Designing an antibody Fv against a cyanobacterial ester cyclase

Our target is an ester cyclase from Cyanophyceae, possibly one domain of the full protein. The site combines a helical face, neighbouring strands and several loops.

Here is the target sequence: MSCTENCGIDALRVYHESFFDDFFAAFPDIQIEIVQQVAEGDRVVSYIISHGKHSGSFYGIAPTGRSISTSVIRIDRVQDGKIAEHWSVSDAAGLMQQLQS

And here is our starting Fv: VH: DVQLQESGPSLVKPSQTLSLTCSVTGDSILSRPYSWIRKFPGNRLEYMGYVFVFDYNYYNPSLKSRISITRDTSKNQYYLDLNSVTTEDTATYYCANNGLDYWGQGTLVTVSA VL: DIVLTQSPATLSVTPGNSVSLSCRASQSIEALLHWYQQKSHESPRLLIKYADELESGIPSRFSGSGSGTDFTLSINSVETEDFGMYFCQQDYNRNRTFGGGTKLEIK

Modelled complex:
Amino acid sequence: MSCTENCGIDALRVYHESFFDDFFAAFPDIQIEIVQQVAEGDRVVSYIISHGKHSGSFYGIAPTGRSISTSVIRIDRVQDGKIAEHWSVSDAAGLMQQLQS
Amino acid sequence: DVQLQESGPSLVKPSQTLSLTCSVTGDSILSRPYSWIRKFPGNRLEYMGYVFVFDYNYYNPSLKSRISITRDTSKNQYYLDLNSVTTEDTATYYCANNGLDYWGQGTLVTVSA
Amino acid sequence: DIVLTQSPATLSVTPGNSVSLSCRASQSIEALLHWYQQKSHESPRLLIKYADELESGIPSRFSGSGSGTDFTLSINSVETEDFGMYFCQQDYNRNRTFGGGTKLEIK
């Protein structure tokens, strides 16, 4: 469930769509907070917090109704106004801990 | 409270591009997805898609390459462009927030020669 | 696409009586089903979220139930202001779909 390595645009697009579908199904009220962004050259680094209510099944965990906040740091290489490459690190353990507590 | 208001032409000719604006107050359009929905004559509702950050846009597959939803964060507005319209695109167009709990008043767009 | 089938298409009722409106999904959508009311020349109004959660400001005579594929909107003691169209909508995936609607009209 992570694209923590350099992914080509086609592989990134497939992973990005599949993960977002899974996340949206569980947290359809998604809100993204951009905490900080920095850019150099054609790369943008974003520190974000995703917010949502656990309203659907997620990785085998039945809906708990809990509100979650999960941090992601992402690096995007932008080409022609579009994301050409994407890397990210997320707090998967923290998210699972929120869903189980 | 979020408030949304549609604006744009009420009449568009076939083969042209239908372009609408939604003005949003009470929430930032960057923080969550913002949607377009349309209602056809005969009371059928169709979800058209949303705009969101990081290219997380979504478009209804039935609209494929004809639809584009864009935004201008400095104005807190987002836009619908629907290309190559036909009379079957005649509908009332609504903008709405992600939860679909706040809707604009709707604007009737007629596609006619 | 996930198809939502609403029945009946039209429901005639005398004010004061209670009614139930049905929405059936073509596959399980868990509890990710919402209900809307739309009166003539107005925008849709959210009534019920997640099958059974009453939206703030909506009268308590409205209630929802169901999960999986079969969902019900109930209106106890229908009032004249309740007449109009009712739609269900699923949030199970991003390709959100709506039911065809039920028209609630005075008998």

Antibody residues carry the label VH or VL and are numbered sequentially along each chain. Residues without that label belong to the target. The helical face presents H16, F20, D21 and F24, the strands include Q31, I32, I34, R74 and I83, and the loops supply P28, I30 and S55 to S57.

Every structure we discuss, and every gain, loss or tie, is computed rather than measured. Each design builds on the best design so far and is compared with it.

1. We begin with V to I at VH position 53 and D to I at VL position 91. Basically, these mutations push predicted binding sharply upward. In CDR-H2, the longer isoleucine rests against target I32, which valine only grazed. In CDR-L3, the contact with P28 remains, but a hydrocarbon replaces a charge beside the proline ring. VH N98 also gains a hydrogen bond to the I30 backbone. Better hydrophobic matching is a plausible reason, though we cannot divide the credit. We keep both mutations.

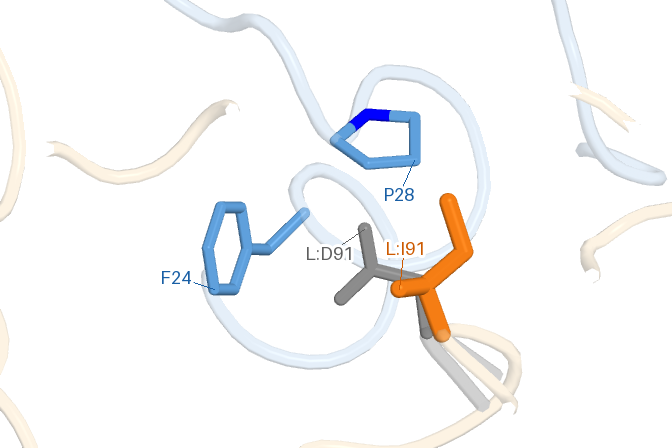
D to I at VL position 91 near target F24 and P28, with the old side chain gray, the new one orange and target residues blue. Here and below, any dashes link polar atoms that lie close in one sampled model; the text counts only contacts that most of the models share.

2. Next come P to R at VH position 33 and I to Y at VL position 91. The predicted effect on binding is negative. The proline in CDR-H1 lay against F24 and I30. Arginine keeps F24 and bonds to the P28 backbone, but gives up I30. The tyrosine still meets P28, while VH Y50 loses F20 and F24. The bulkier side chains may disturb the fit, and we keep neither.

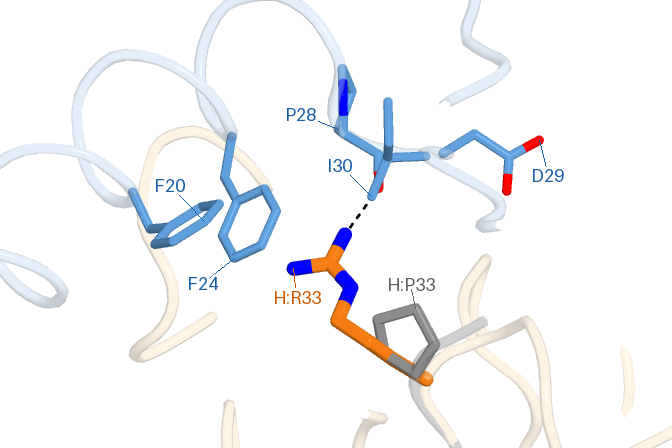
P to R at VH position 33, with target F24, P28 and I30.

3. Now we try Y to F at VH position 56 and L to D at VL position 32. According to the prediction, this makes the binder worse at holding the target. Without the hydroxyl, the CDR-H2 ring still touches H16 and F20 and adds F24, but its hydrogen bonds to H16 and R74 vanish. In CDR-L1, aspartate gives up leucine's hold on S55 and G56, and the pose shifts. Either loss could be responsible, and both mutations are dropped.

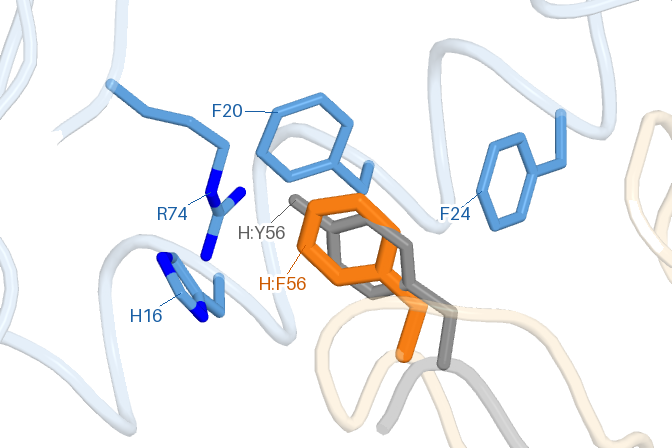
Y to F at VH position 56 among target H16, F20, F24 and R74.

4. With L to I at VL position 32, the modelled binder appears to grip the target less tightly. Isoleucine keeps S55 but loses G56, and across the interface VH N98 loses its bond to I30. These side chains are equally large and similarly hydrophobic, so shape probably matters against this loop. Leucine stays.

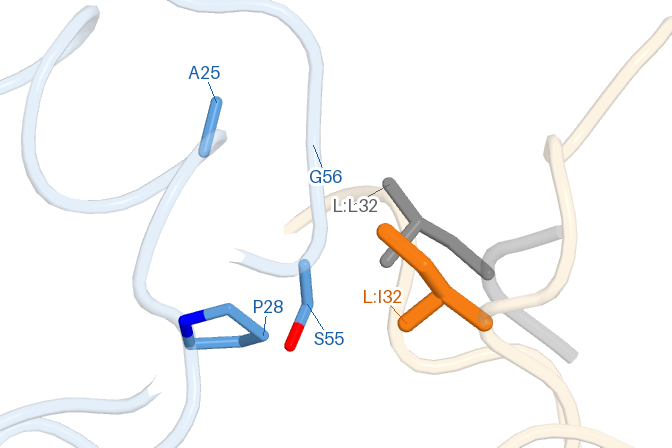
L to I at VL position 32, beside target S55 and G56.

5. Here we make S to Q at VH position 31 and R to Q at VH position 32. Together, they push predicted binding steeply downward. The first still forms a backbone-to-backbone hydrogen bond with target I32, and the second still leans on target Q31. VH Y50 loses F20, but the contacts do not really explain so large a drop. We leave the pair behind.

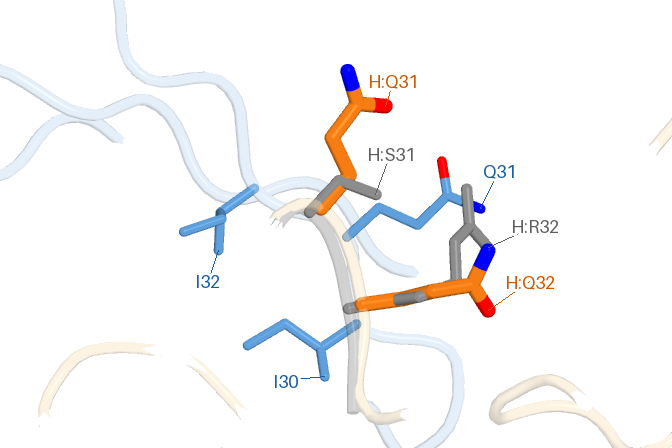
S to Q at VH position 31 and R to Q at VH position 32, along target I30, Q31 and I32.

6. This design has R to K at VH position 32 and Y to K at VH position 50. The computed effect on binding is strongly negative. The first lysine preserves the contact with Q31. The second replaces a CDR-H2 ring that covered F20 and F24, and it only brushes F24. VH P33 loses F24 and I30, and VH F52 loses F20. Disruption of this aromatic cluster seems the likelier cause, though the pair cannot settle that. Neither is retained.

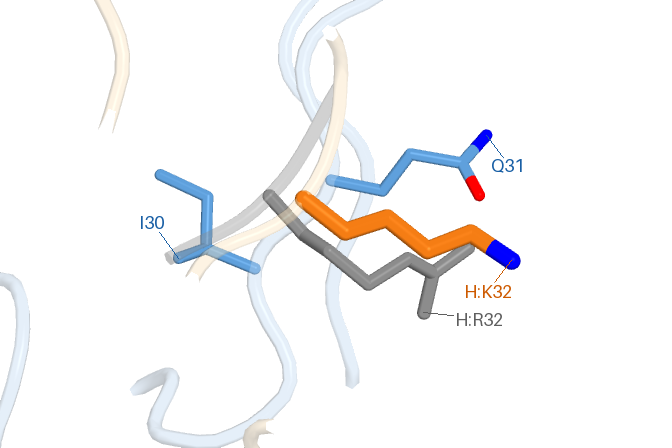
R to K at VH position 32, near target I30 and Q31.

7. Take R to G at VH position 32 with I to P at VH position 53. The prediction is that they leave the binder worse at holding the target. Glycine has no side chain to lay against Q31, whereas proline maintains the contact with I32. VH P33 loses I30, and VH N98 loses its bond to P28. Both mutations alter backbone flexibility, which may unsettle the loops, and we discard them.

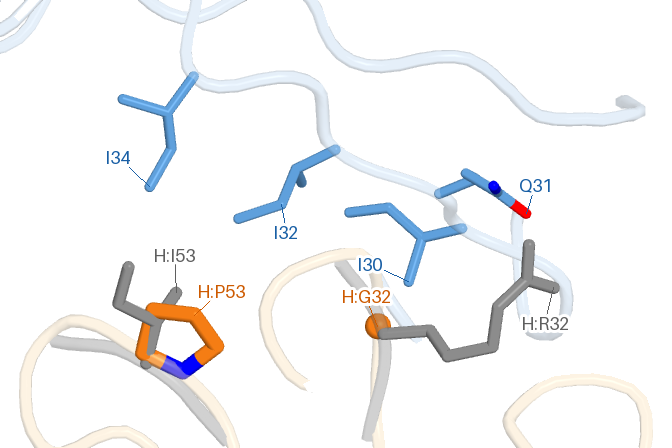
R to G at VH position 32 and I to P at VH position 53, facing target I30, Q31, I32 and I34.

8. With P to G at VH position 33, the binder appears, by computation, to bind much less tightly. Proline's contacts with F24 and I30 disappear, glycine makes no lasting contact, and VH N98 loses its bond to I30. The compact ring probably both fills a hydrophobic space and steadies CDR-H1. We hold on to proline.

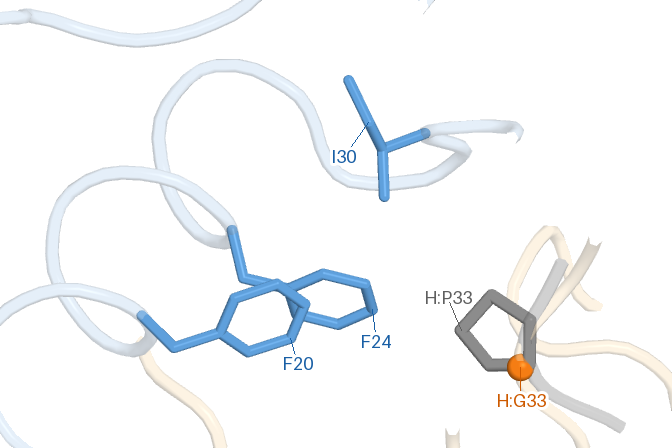
P to G at VH position 33, with target F20, F24 and I30.

9. We turn to L to V at VH position 30 and N to R at VH position 98. Basically, they send expected binding a long way down. VH position 30 only skims the target with either side chain. In CDR-H3, however, asparagine touched F24 and bonded to the backbone of P28 and I30, and arginine retains only the P28 bond. A short amide may suit this spot better, though it is not tested alone. Both mutations are set aside.

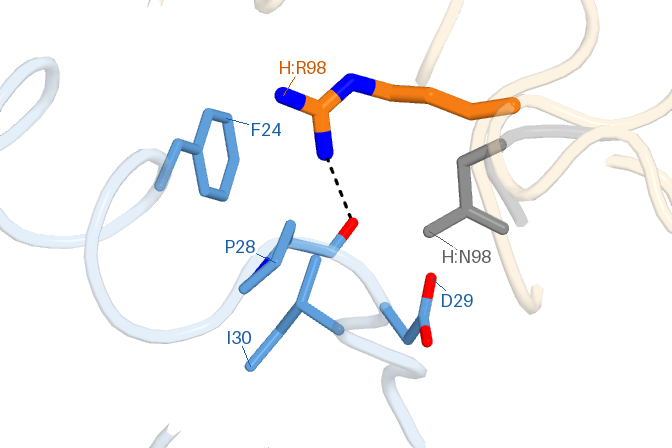
N to R at VH position 98, beside target F24, P28, D29 and I30.

10. Now consider N to S at VL position 93. Its predicted effect on binding is positive. Neither side chain makes a steady contact from this CDR-L3 position, although VH D55 now nestles against I83. The contacts offer no clear explanation, and the effect may be indirect. We carry the serine forward.

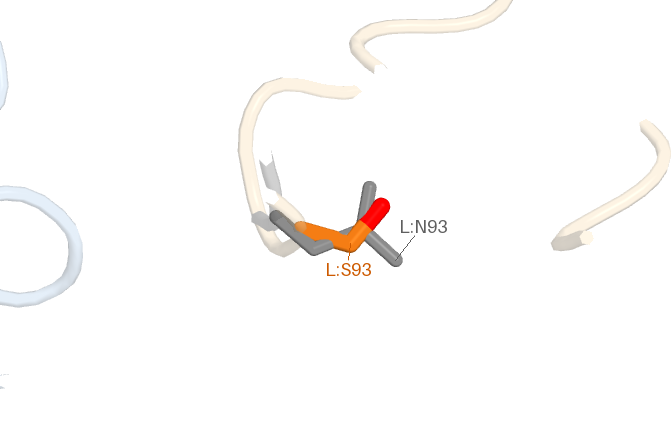
N to S at VL position 93, with no target residue close enough to draw.

11. Next door, we try Y to K at VL position 92. According to the prediction, the binder is about as good at holding the target as before. Both side chains merely graze A25, and VL R96 picks up a hydrogen bond to the P28 backbone. This position seems peripheral enough to accept quite different chemistry. With no clear gain, tyrosine stays.

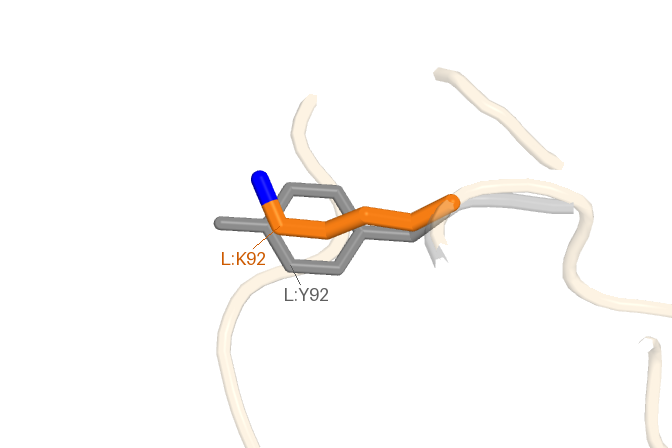
Y to K at VL position 92, with no target residue near enough to show.

12. With Y to P at VH position 56 and E to S at VL position 30, the modelled binder appears to bind far less tightly. Proline touches H16 but gives up F20 and the hydrogen bonds to H16 and R74. In CDR-L1, serine loses glutamate's bonds to the side chain and backbone of S57. VH D55 also loses its bond to I83. Stripping polar anchors from both chains is a likely cause, and we keep neither mutation.

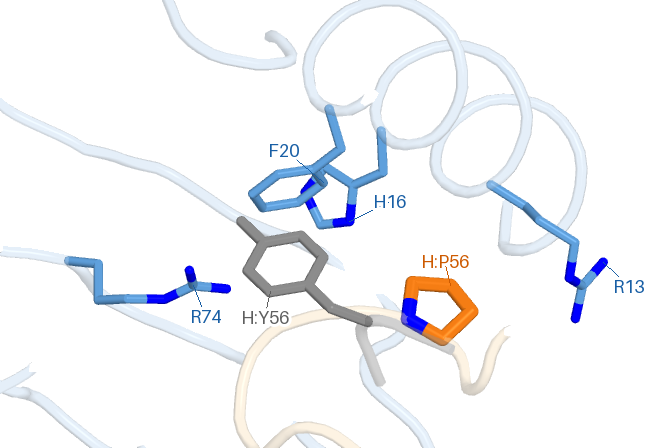
Y to P at VH position 56, with target H16, F20 and R74.

13. Here is Y to K at VH position 50 on its own. It pushes predicted binding sharply downward. The packing against F20 and F24 is gone, VH F52 loses F20, and VH N98 loses F24 and its bond to I30. So this mutation from design 6 is damaging by itself, presumably because a flexible, charged chain cannot replace a ring against phenylalanines. Tyrosine remains.

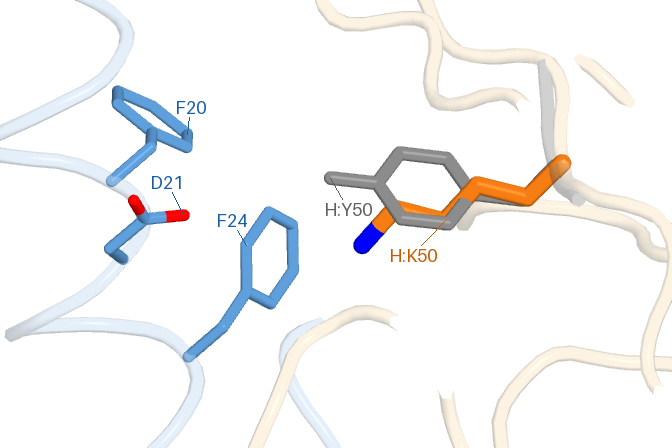
Y to K at VH position 50, facing target F20, D21 and F24.

14. We now pair L to P at VH position 100 with R to K at VL position 94. The computed effect on binding is positive. The CDR-H3 position has no steady target contact before or after, and lysine preserves arginine's salt bridge with D21. VH I53 now also reaches I34. Proline might stiffen its loop, or lysine might fit better, but we cannot separate them. Both join the best design so far.

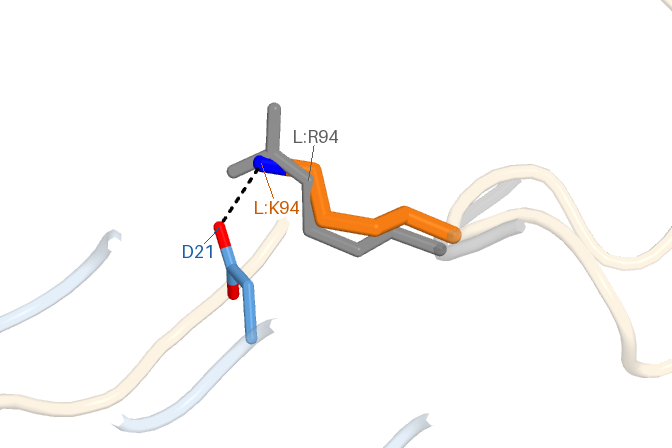
R to K at VL position 94, beside target D21.

15. On this background, we revisit Y to K at VH position 50. The prediction makes the binder much worse at holding the target. Lysine loses F20 and scarcely reaches F24, while VH P33 and VH N98 lose F24 and VH F52 loses F20. This again suggests that the tyrosine supports its neighbours' packing, so we keep it.

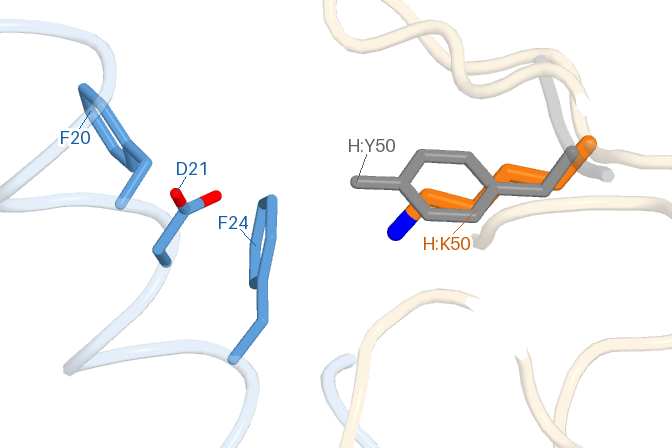
Y to K at VH position 50, shown with target F20, D21 and F24.

16. With L to S at VL position 32, the binder is predicted to bind much less tightly. Leucine lay across S55 and G56, whereas serine only brushes S55. Alongside the isoleucine and aspartate designs, this suggests that the loop needs leucine's reach and shape. We retain leucine.

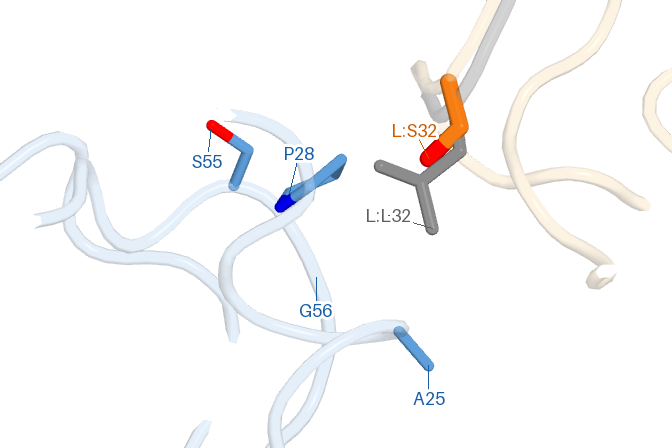
L to S at VL position 32, near target S55 and G56.

The overall best is design 14, with a confidently modelled interface and much better predicted binding than the start. It carries VH I53 and VH P100, plus VL I91, VL S93 and VL K94.

Here is its sequence: VH: DVQLQESGPSLVKPSQTLSLTCSVTGDSILSRPYSWIRKFPGNRLEYMGYVFIFDYNYYNPSLKSRISITRDTSKNQYYLDLNSVTTEDTATYYCANNGPDYWGQGTLVTVSA VL: DIVLTQSPATLSVTPGNSVSLSCRASQSIEALLHWYQQKSHESPRLLIKYADELESGIPSRFSGSGSGTDFTLSINSVETEDFGMYFCQQIYSKNRTFGGGTKLEIK

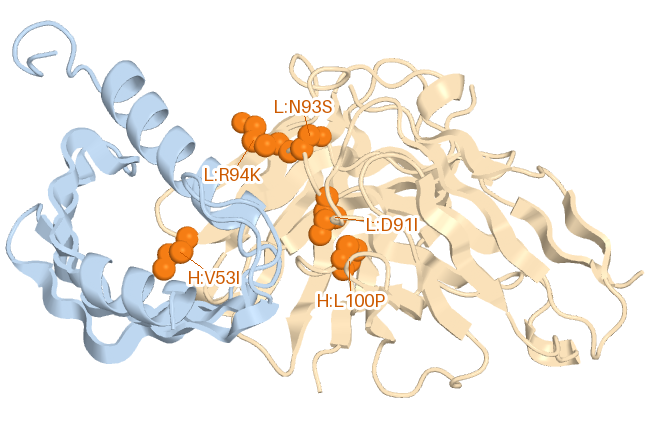
The final complex, with the target pale blue, the binder pale orange and side chains that differ from the start as orange spheres.

So what does this target want? The predictions favor rings against F20, F24 and I30, supplied by VH P33, VH Y50 and VH F52. They favor isoleucines at VH position 53, against I32 and I34, and VL position 91, against P28, although these arrived together. Leucine suits VL position 32, over S55 and G56.

Around that packing, the favored designs keep their polar partners: VH Y56 for H16 and R74, VH N98 for the backbone of P28 and I30, VL E30 for S57, and a positive charge at VL position 94 for D21. They also keep VH S31 and VH R32 along the target strand. The predictions argue against lysine at VH position 50, glycine at VH position 33, and shortening or reshaping the leucine at VL position 32, while leaving room to explore positions that make little direct contact.